# Mutating a nanobody against an HMA domain

How does a binder cover nonpolar side chains when charged ones lie right beside them? Burying hydrocarbon is generally favorable, but taking water away from a charge is costly unless another partner replaces it. Our target, an HMA domain-containing protein from Candidatus Collierbacteria, poses this problem on a largely helical surface where isoleucines sit among glutamates and lysines.

Target sequence: MKINNLSFLINDMHCKSCIKIIEATLSEIPGVKITDSDFKKKTVSITYNIDTTTPEILINTIKEIGYKAEIV

Starting nanobody: EVQLQASGGGLVQPGGSLRLSCAASGITIEYYSMSWYRQAPGKQREVVATIFRSGRLLYQDSVEGRFTISRDMAKNTVYLQMNSLKPEDTAVYFCNALRPGSSVNSYWGQGTQVTVSS

A model of the two together, with the target as the first chain:
Amino acid sequence: MKINNLSFLINDMHCKSCIKIIEATLSEIPGVKITDSDFKKKTVSITYNIDTTTPEILINTIKEIGYKAEIV
Amino acid sequence: EVQLQASGGGLVQPGGSLRLSCAASGITIEYYSMSWYRQAPGKQREVVATIFRSGRLLYQDSVEGRFTISRDMAKNTVYLQMNSLKPEDTAVYFCNALRPGSSVNSYWGQGTQVTVSS
């Protein structure tokens, strides 16, 4: 099993509920775990299983719920 | 073709209640995370409530205890019961269906206007 780290900057989240929905939605993806989040810095960090998902799928998931993510 | 038809909006006084409905066709809601979002004039769209495929519920802090999201699998419909409405709840409300996985699919409904005013 191969695990990679990934951090997102999501500048357009504007409330604490935004970070909760982003975390919960990403957690629904098989092989994804939330490792850290910081509402003031607008960051969410995860680990993911490279066999089950990709950074592109993760960015697109965040986009589909209405937020823009940049890998940092 | 996938369609999410939102309805149930209207004008209501502060403290009143409304029930929004989102009737889905072209998908089976059981396989999607279903959400309500709202957008007030001049503001960014924000999530209000989500019911995940597992049945887990998540609410925006400002609506928790006042709003209830639910779904009816037989009618393929998602609801938002909105109680104790406040002027700040005034917005266009949209429903969303999301299926996260190896390929992401998301669908948005047209909005229904909710206005809370005396």
């Amino acid at each position: 099993m191969k695990i990679n780290n990934l951090s997102f900057l999501i500048n357009d989240m504007h409330c604490k509920s935004c970070i909760k929905i982003i975390e919960a939605t990403l957690s629904e993806i098989p092989g994804v775990k939330i490792t850290d989040s910081d509402f003031k810095k607008k960051t969410v960090s995860i680990t993911y299983n490279i066999d089950t998902t990709t950074p592109e799928i993760l960015i697109n998931t965040i986009k589909e719920i209405g937020y823009k993510a940049e890998i940092v | 073709e996938v369609q999410l038809q939102a309805s149930g909006g209207g004008l209501v006084q502060p403290g009143g209640s409304l029930r929004l409905s989102c009737a889905a066709s072209g998908i089976t809601i059981e396989y999607y995370s279903m959400s309500w979002y709202r957008q007030a004039p001049g503001k960014q769209r924000e999530v209000v409530a989500t019911i995940f495929r597992s049945g887990r519920l998540l609410y925006q802090d400002s609506v928790e205890g006042r709003f209830t999201i639910s779904r009816d699998m037989a009618k393929n419909t998602v609801y938002l019961q909105m109680n104790s409405l406040k002027p700040e709840d005034t917005a266009v409300y949209f429903c969303n269906a999301l299926r996260p996985g190896s390929s992401v699919n998301s669908y948005w409904g047209q909005g229904t206007q909710v206005t809370v005013s005396s």

All structures and binding outcomes here are computed, and none has been checked by experiment. Numbering is sequential along each chain and follows no antibody scheme.

In the starting model, the nanobody's framework and CDR2 loop cover target Ile21, CDR2 also reaches target Glu28, and CDR3 meets target Thr61 and Glu64. This design is our first lead. Each mutant is made from the current lead and compared with it.

## Ser106→Gly

Ser106 in CDR3 rests against target Glu64 and hydrogen-bonds to it. Removing its side chain is predicted to be harmless, and the lead stays. Glycine only grazes the glutamate, which suggests that the hydrogen bond is dispensable here, although new packing by binder Phe52 and Pro100 may compensate.

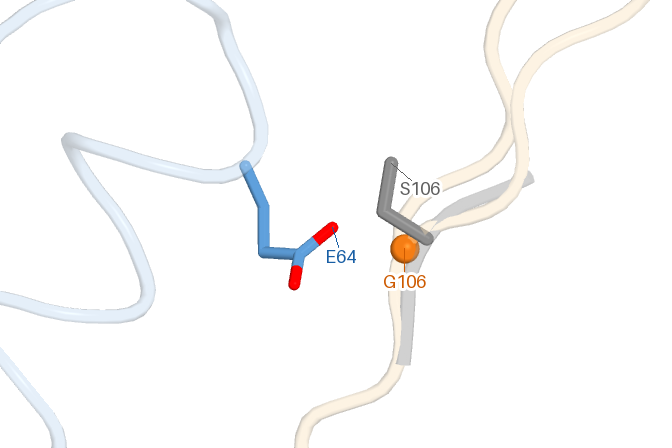
Ser106→Gly beside target Glu64, with the old side chain gray, the new residue orange and the target's residues blue. These views use one predicted model apiece and draw its polar contacts as dashes; only those that persist from model to model count as bonds in the text.

## Arg53→Trp

Arg53 in CDR2 forms a salt bridge with target Glu28. With tryptophan, the modelled interface is about as good, and the mutation is not kept. The indole hydrogen-bonds to the same glutamate, so a neutral donor can apparently stand in for the positive charge.

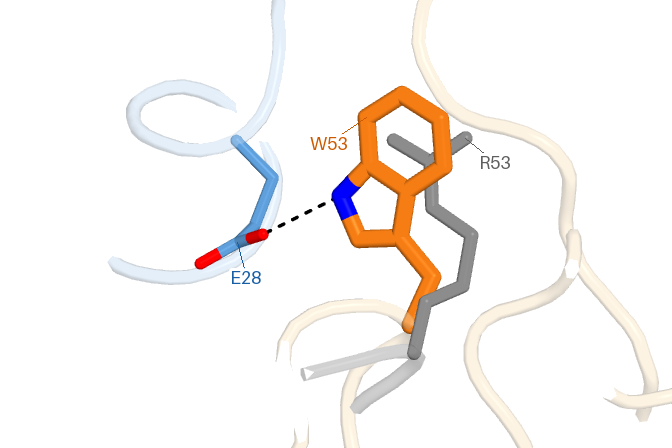
Arg53→Trp with target Glu28.

## Ser106→Asn

Binder Ser106, the hydrogen-bond partner of target Glu64, now becomes an amide. Predicted binding hardly changes, so serine remains. Asparagine bonds to both the side chain and the backbone of that glutamate, perhaps gaining only enough to pay for the water it sheds.

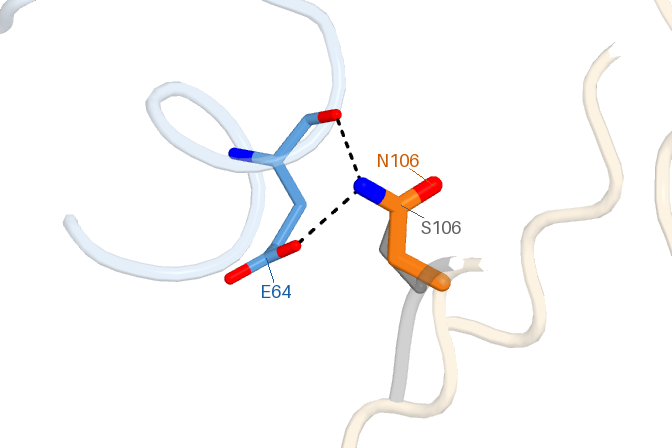
Ser106→Asn with target Glu64.

## Pro100→Val

Pro100 in CDR3 only brushes target Glu28, Ile29 and Thr61. With valine, the modelled interface improves greatly, and this mutant becomes the current lead.

Valine settles against target Ile29 and Thr61, while CDR2 gains contacts with target Ala24, Thr25 and Glu28. The branched hydrocarbon probably fills space that proline leaves open, and releasing proline's backbone constraint may also help.

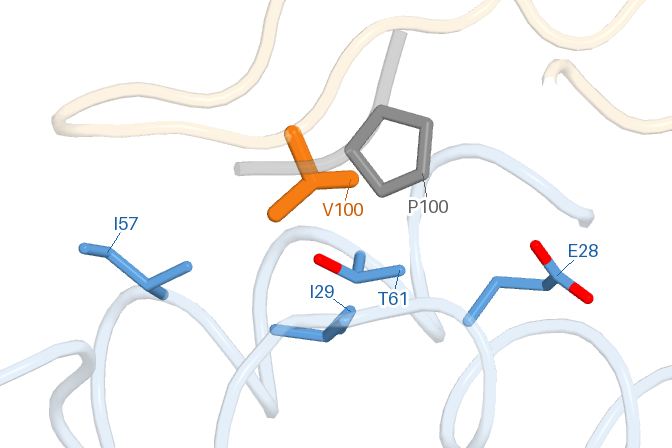
Pro100→Val among target Glu28, Ile29, Ile57 and Thr61.

## Val104→Ile

In the current lead, Val104 of CDR3 lies against target Ile57, Asn60 and Glu64. Isoleucine is predicted to be helpful and is carried forward with Val100.

The larger side chain packs only against target Asn60, so the benefit may arise from adjustments elsewhere. Binder Ser33 and the backbone of binder Arg53 now hydrogen-bond to target Glu28, and binder Trp108 to target Glu64, though some other contacts disappear.

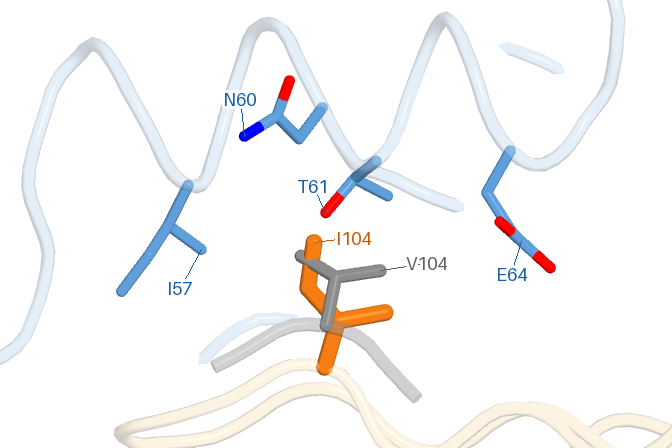
Val104→Ile with target Ile57, Asn60, Thr61 and Glu64.

## Ile104→Pro

Proline replaces binder Ile104, which leans on target Asn60. The modelled interface deteriorates, and isoleucine stays. Proline touches target Asn60 and Thr61, but the nanobody shifts, losing hydrogen bonds to target Glu28 and packing against target Ile65. The rigid ring may reshape CDR3.

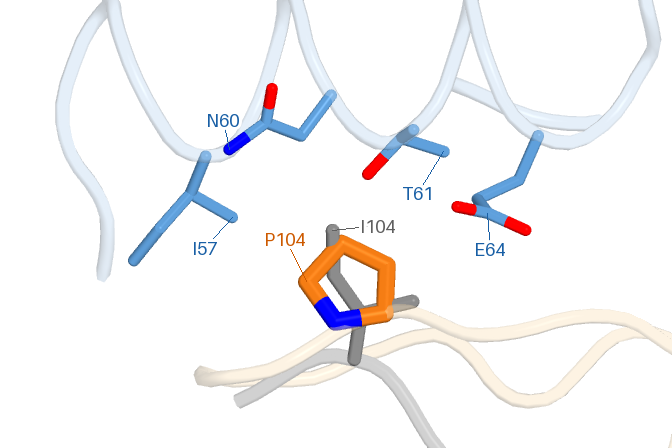
Ile104→Pro with target Ile57, Asn60, Thr61 and Glu64.

## Asn96→Tyr

Asn96 in CDR3 makes only glancing contact with target Glu64. The tyrosine mutant is less likely to bind, by the model, and is set aside. Tyrosine hydrogen-bonds to that glutamate's backbone, but bonds to target Glu28 and Ser17 are lost elsewhere. Accommodating the ring may disturb the wider fit.

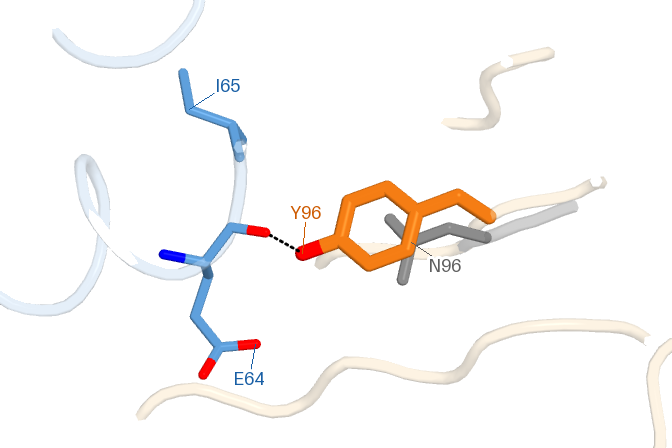
Asn96→Tyr near target Glu64 and Ile65.

## Leu98→Tyr

Leu98 in CDR3 sits just within reach of target Thr25, Glu64 and Ile65. Tyrosine is predicted to be very harmful, so leucine stays.

The ring presses against target Thr25, Thr61 and Glu64, and the tyrosine hydrogen-bonds to target Thr61. Meanwhile, binder Val100 loses that threonine, and hydrogen bonds to target Glu28 break. The added bulk seems to displace more useful interactions.

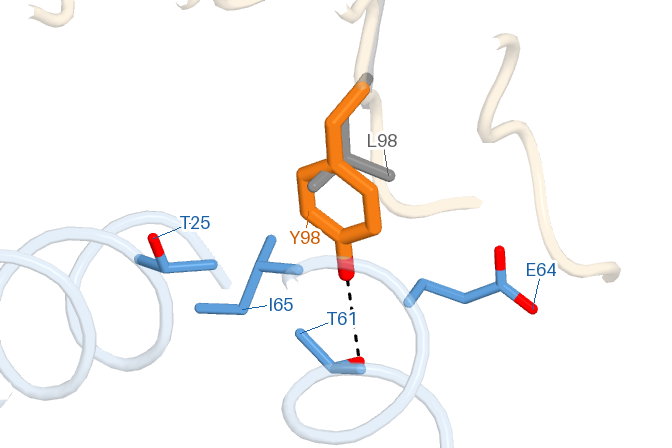
Leu98→Tyr among target Thr25, Thr61, Glu64 and Ile65.

## Leu98→Glu

The same binder leucine, lightly touching target Thr25, Glu64 and Ile65, becomes glutamate. By the model, binding is far less likely, and the lead is unchanged. No reliable bound arrangement emerges, so new contacts cannot be assigned. Partly burying a carboxylate near target Glu64 is a plausible cause.

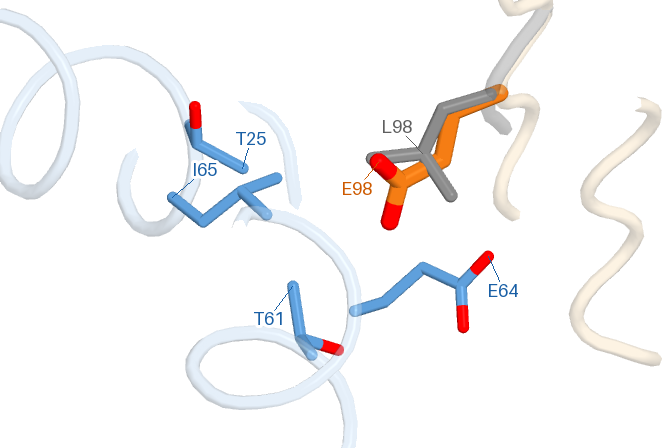
Leu98→Glu laid onto the lead's pose, with target Thr25, Thr61, Glu64 and Ile65.

## Ile104→His

Histidine takes the place of binder Ile104 against target Asn60. The modelled interface deteriorates sharply, and the mutation is dropped. Histidine scarcely reaches the asparagine, binder Val100 parts from target Thr61, and hydrogen bonds to target Glu28 are lost. A flat, polar ring appears to substitute poorly for a branched hydrocarbon.

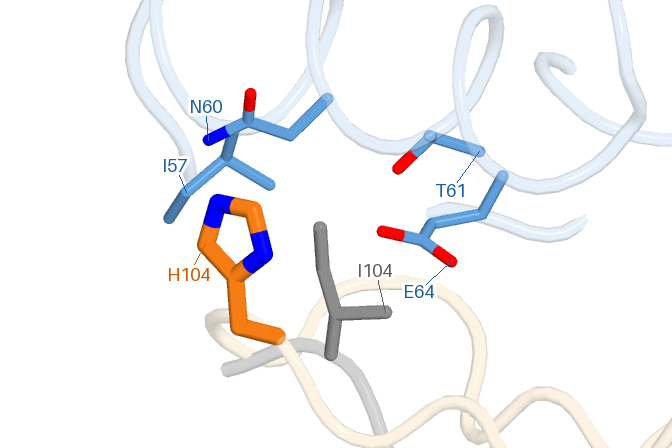
Ile104→His with target Ile57, Asn60, Thr61 and Glu64.

## Ser102→Gly

Ser102 in CDR3 skims target Ile57. Glycine is predicted to be harmless but is not adopted. The same faint contact persists, suggesting that the hydroxyl contributes little.

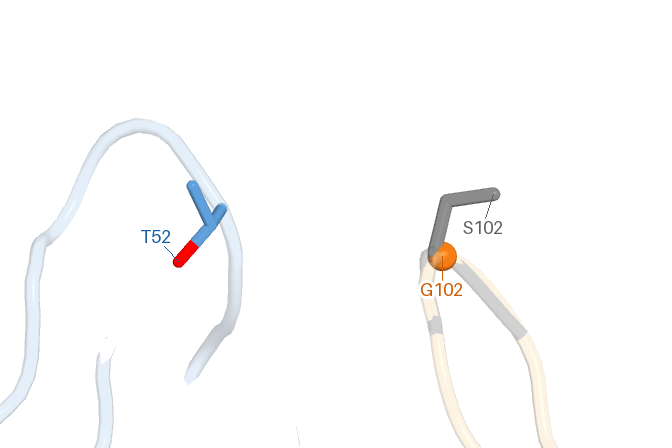
Ser102→Gly near target Thr52.

## Ser106→Asn alongside Val100 and Ile104

Binder Ser106 still touches and hydrogen-bonds to target Glu64. This time asparagine is predicted to be harmful, and serine is retained.

The local contacts survive, but binder Ser33, Tyr37 and Phe52 lose contacts with target Glu28, Ile65 and Thr25, respectively. The altered CDR3 may leave less room to adjust. A mutation's effect can depend on the sequence around it.

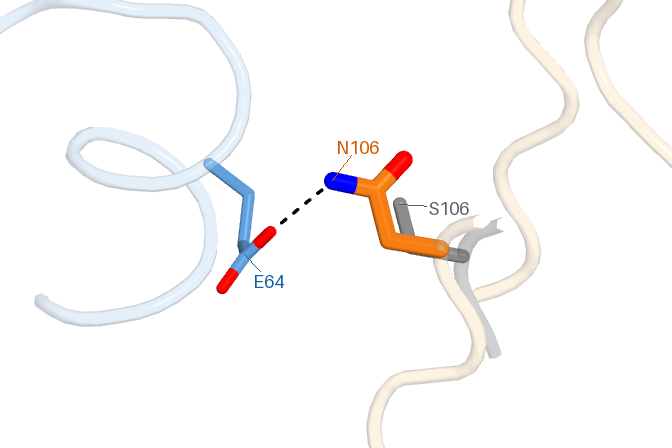
Ser106→Asn beside target Glu64.

## Phe52→Asp

Phe52 in CDR2 lies across target Ala24, Thr25 and Glu28. The aspartate mutant is about as likely to bind, by the model, and phenylalanine stays. Aspartate touches target Glu28, bringing like charges together, and binder Ser33 loses its bond to that glutamate. The contacts do not explain this tolerance.

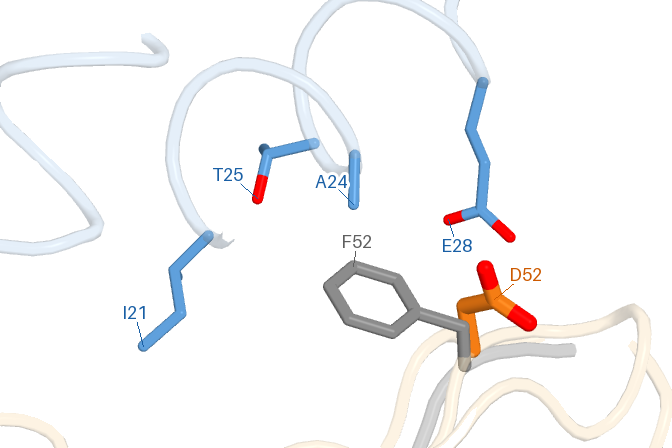
Phe52→Asp with target Ile21, Ala24, Thr25 and Glu28.

## Val100→Ile

Binder Val100 nestles against target Ile29 and Thr61, and isoleucine enlarges it by one carbon. The modelled interface deteriorates greatly, so valine remains. Isoleucine keeps the same partners, yet hydrogen bonds to target Glu28 and Ser17 disappear. The space may be so snug that extra volume nudges the nanobody.

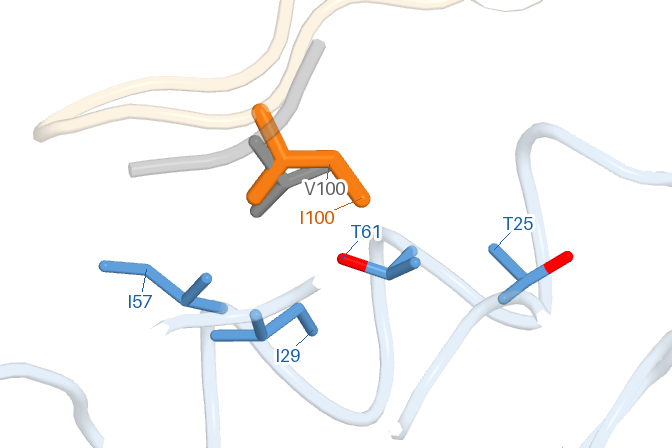
Val100→Ile among target Thr25, Ile29, Ile57 and Thr61.

## Ser106→Arg

Arginine replaces binder Ser106, which hydrogen-bonds to target Glu64. The mutation is predicted to be very harmful and is discarded. A salt bridge forms with the glutamate, but binder Trp108 loses its hydrogen bond there. Given the glycine and asparagine results, excess size is the likely problem.

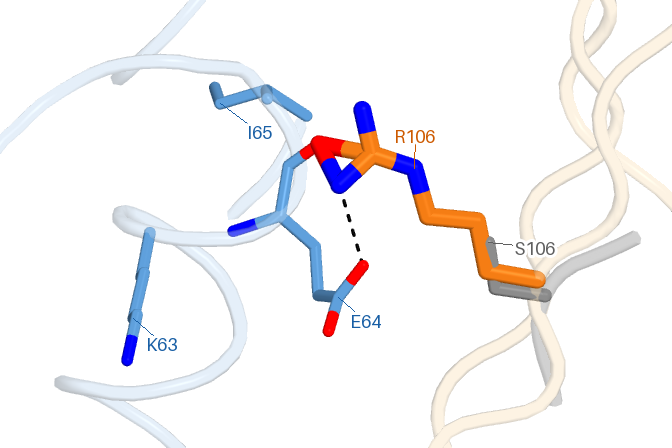
Ser106→Arg with target Lys63, Glu64 and Ile65.

## Glu30→Ser

Glu30 in CDR1 has no persistent contact with the target. Serine leaves predicted binding about the same, and the lead stands. It finds no steady partner either, as one would expect outside the interface.

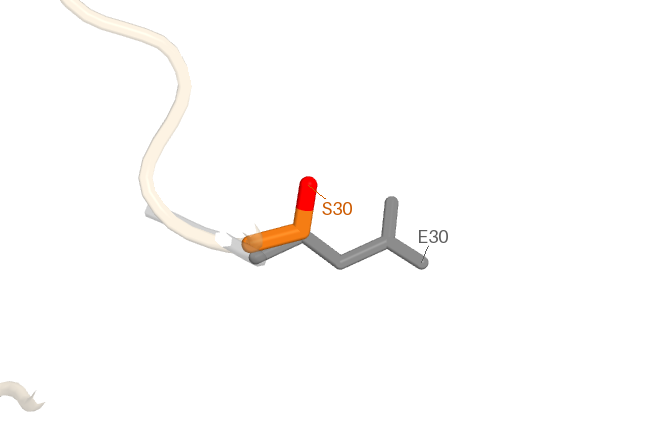
Glu30→Ser, with no target residue close enough to draw.

## Gly101→Thr

Gly101 in CDR3 lightly brushes target Pro30, Thr52 and Ile57. With threonine, the modelled interface improves, and the mutant becomes the current lead. Its contacts remain just as faint and do not account for the gain. Threonine might restrict the loop's flexibility.

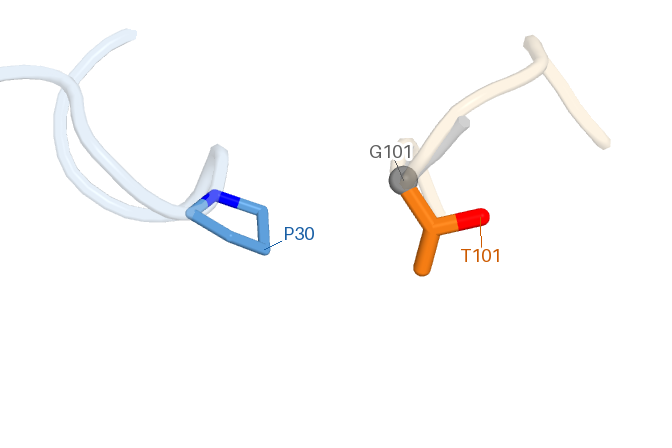
Gly101→Thr near target Pro30.

## Pro100→Val, Val104→Ile and Gly101→Thr together

The best design overall carries these three CDR3 mutations. By the model, it is far more likely to bind than the starting nanobody, and its interface is predicted with confidence.

Final nanobody: EVQLQASGGGLVQPGGSLRLSCAASGITIEYYSMSWYRQAPGKQREVVATIFRSGRLLYQDSVEGRFTISRDMAKNTVYLQMNSLKPEDTAVYFCNALRVTSSINSYWGQGTQVTVSS

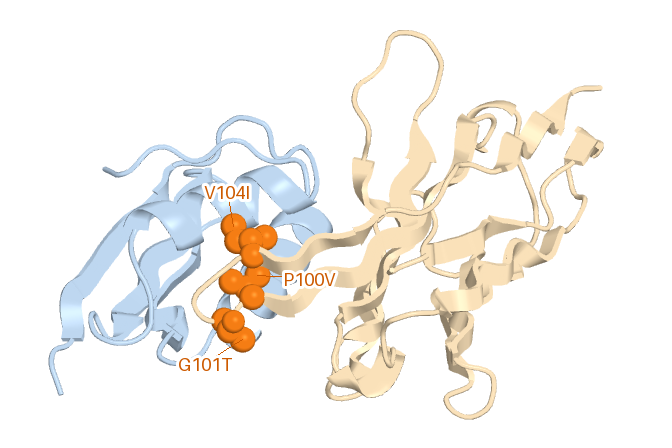
The final complex, with the target pale blue, the binder pale orange and the mutated side chains as orange spheres.

## What this target wants from a binder

The predictions favor closely sized aliphatic side chains in CDR3: valine at 100 against target Ile29 and Thr61, isoleucine at 104 against target Asn60, and leucine at 98. They also prefer threonine to glycine at binder position 101, and a small residue at 106.

Neutral donors serve the target's acids. Binder Ser33 and the Arg53 backbone meet target Glu28, while binder Ser106 and Trp108 meet target Glu64. Binder Val47 and Leu58 cover target Ile21, binder Tyr37 covers target Ile65, and binder Asp61 bonds to target Lys16 and Ser17, although no mutant probes these four positions. Binder positions 30, 52, 53 and 102 each tolerate the one substitution tried.

The predictions disfavor added bulk at binder positions 96, 98, 100 and 106, negative charge at 98, and proline or histidine at 104. They favor preserving the fit of the whole interface over adding a local hydrogen bond or salt bridge at its expense.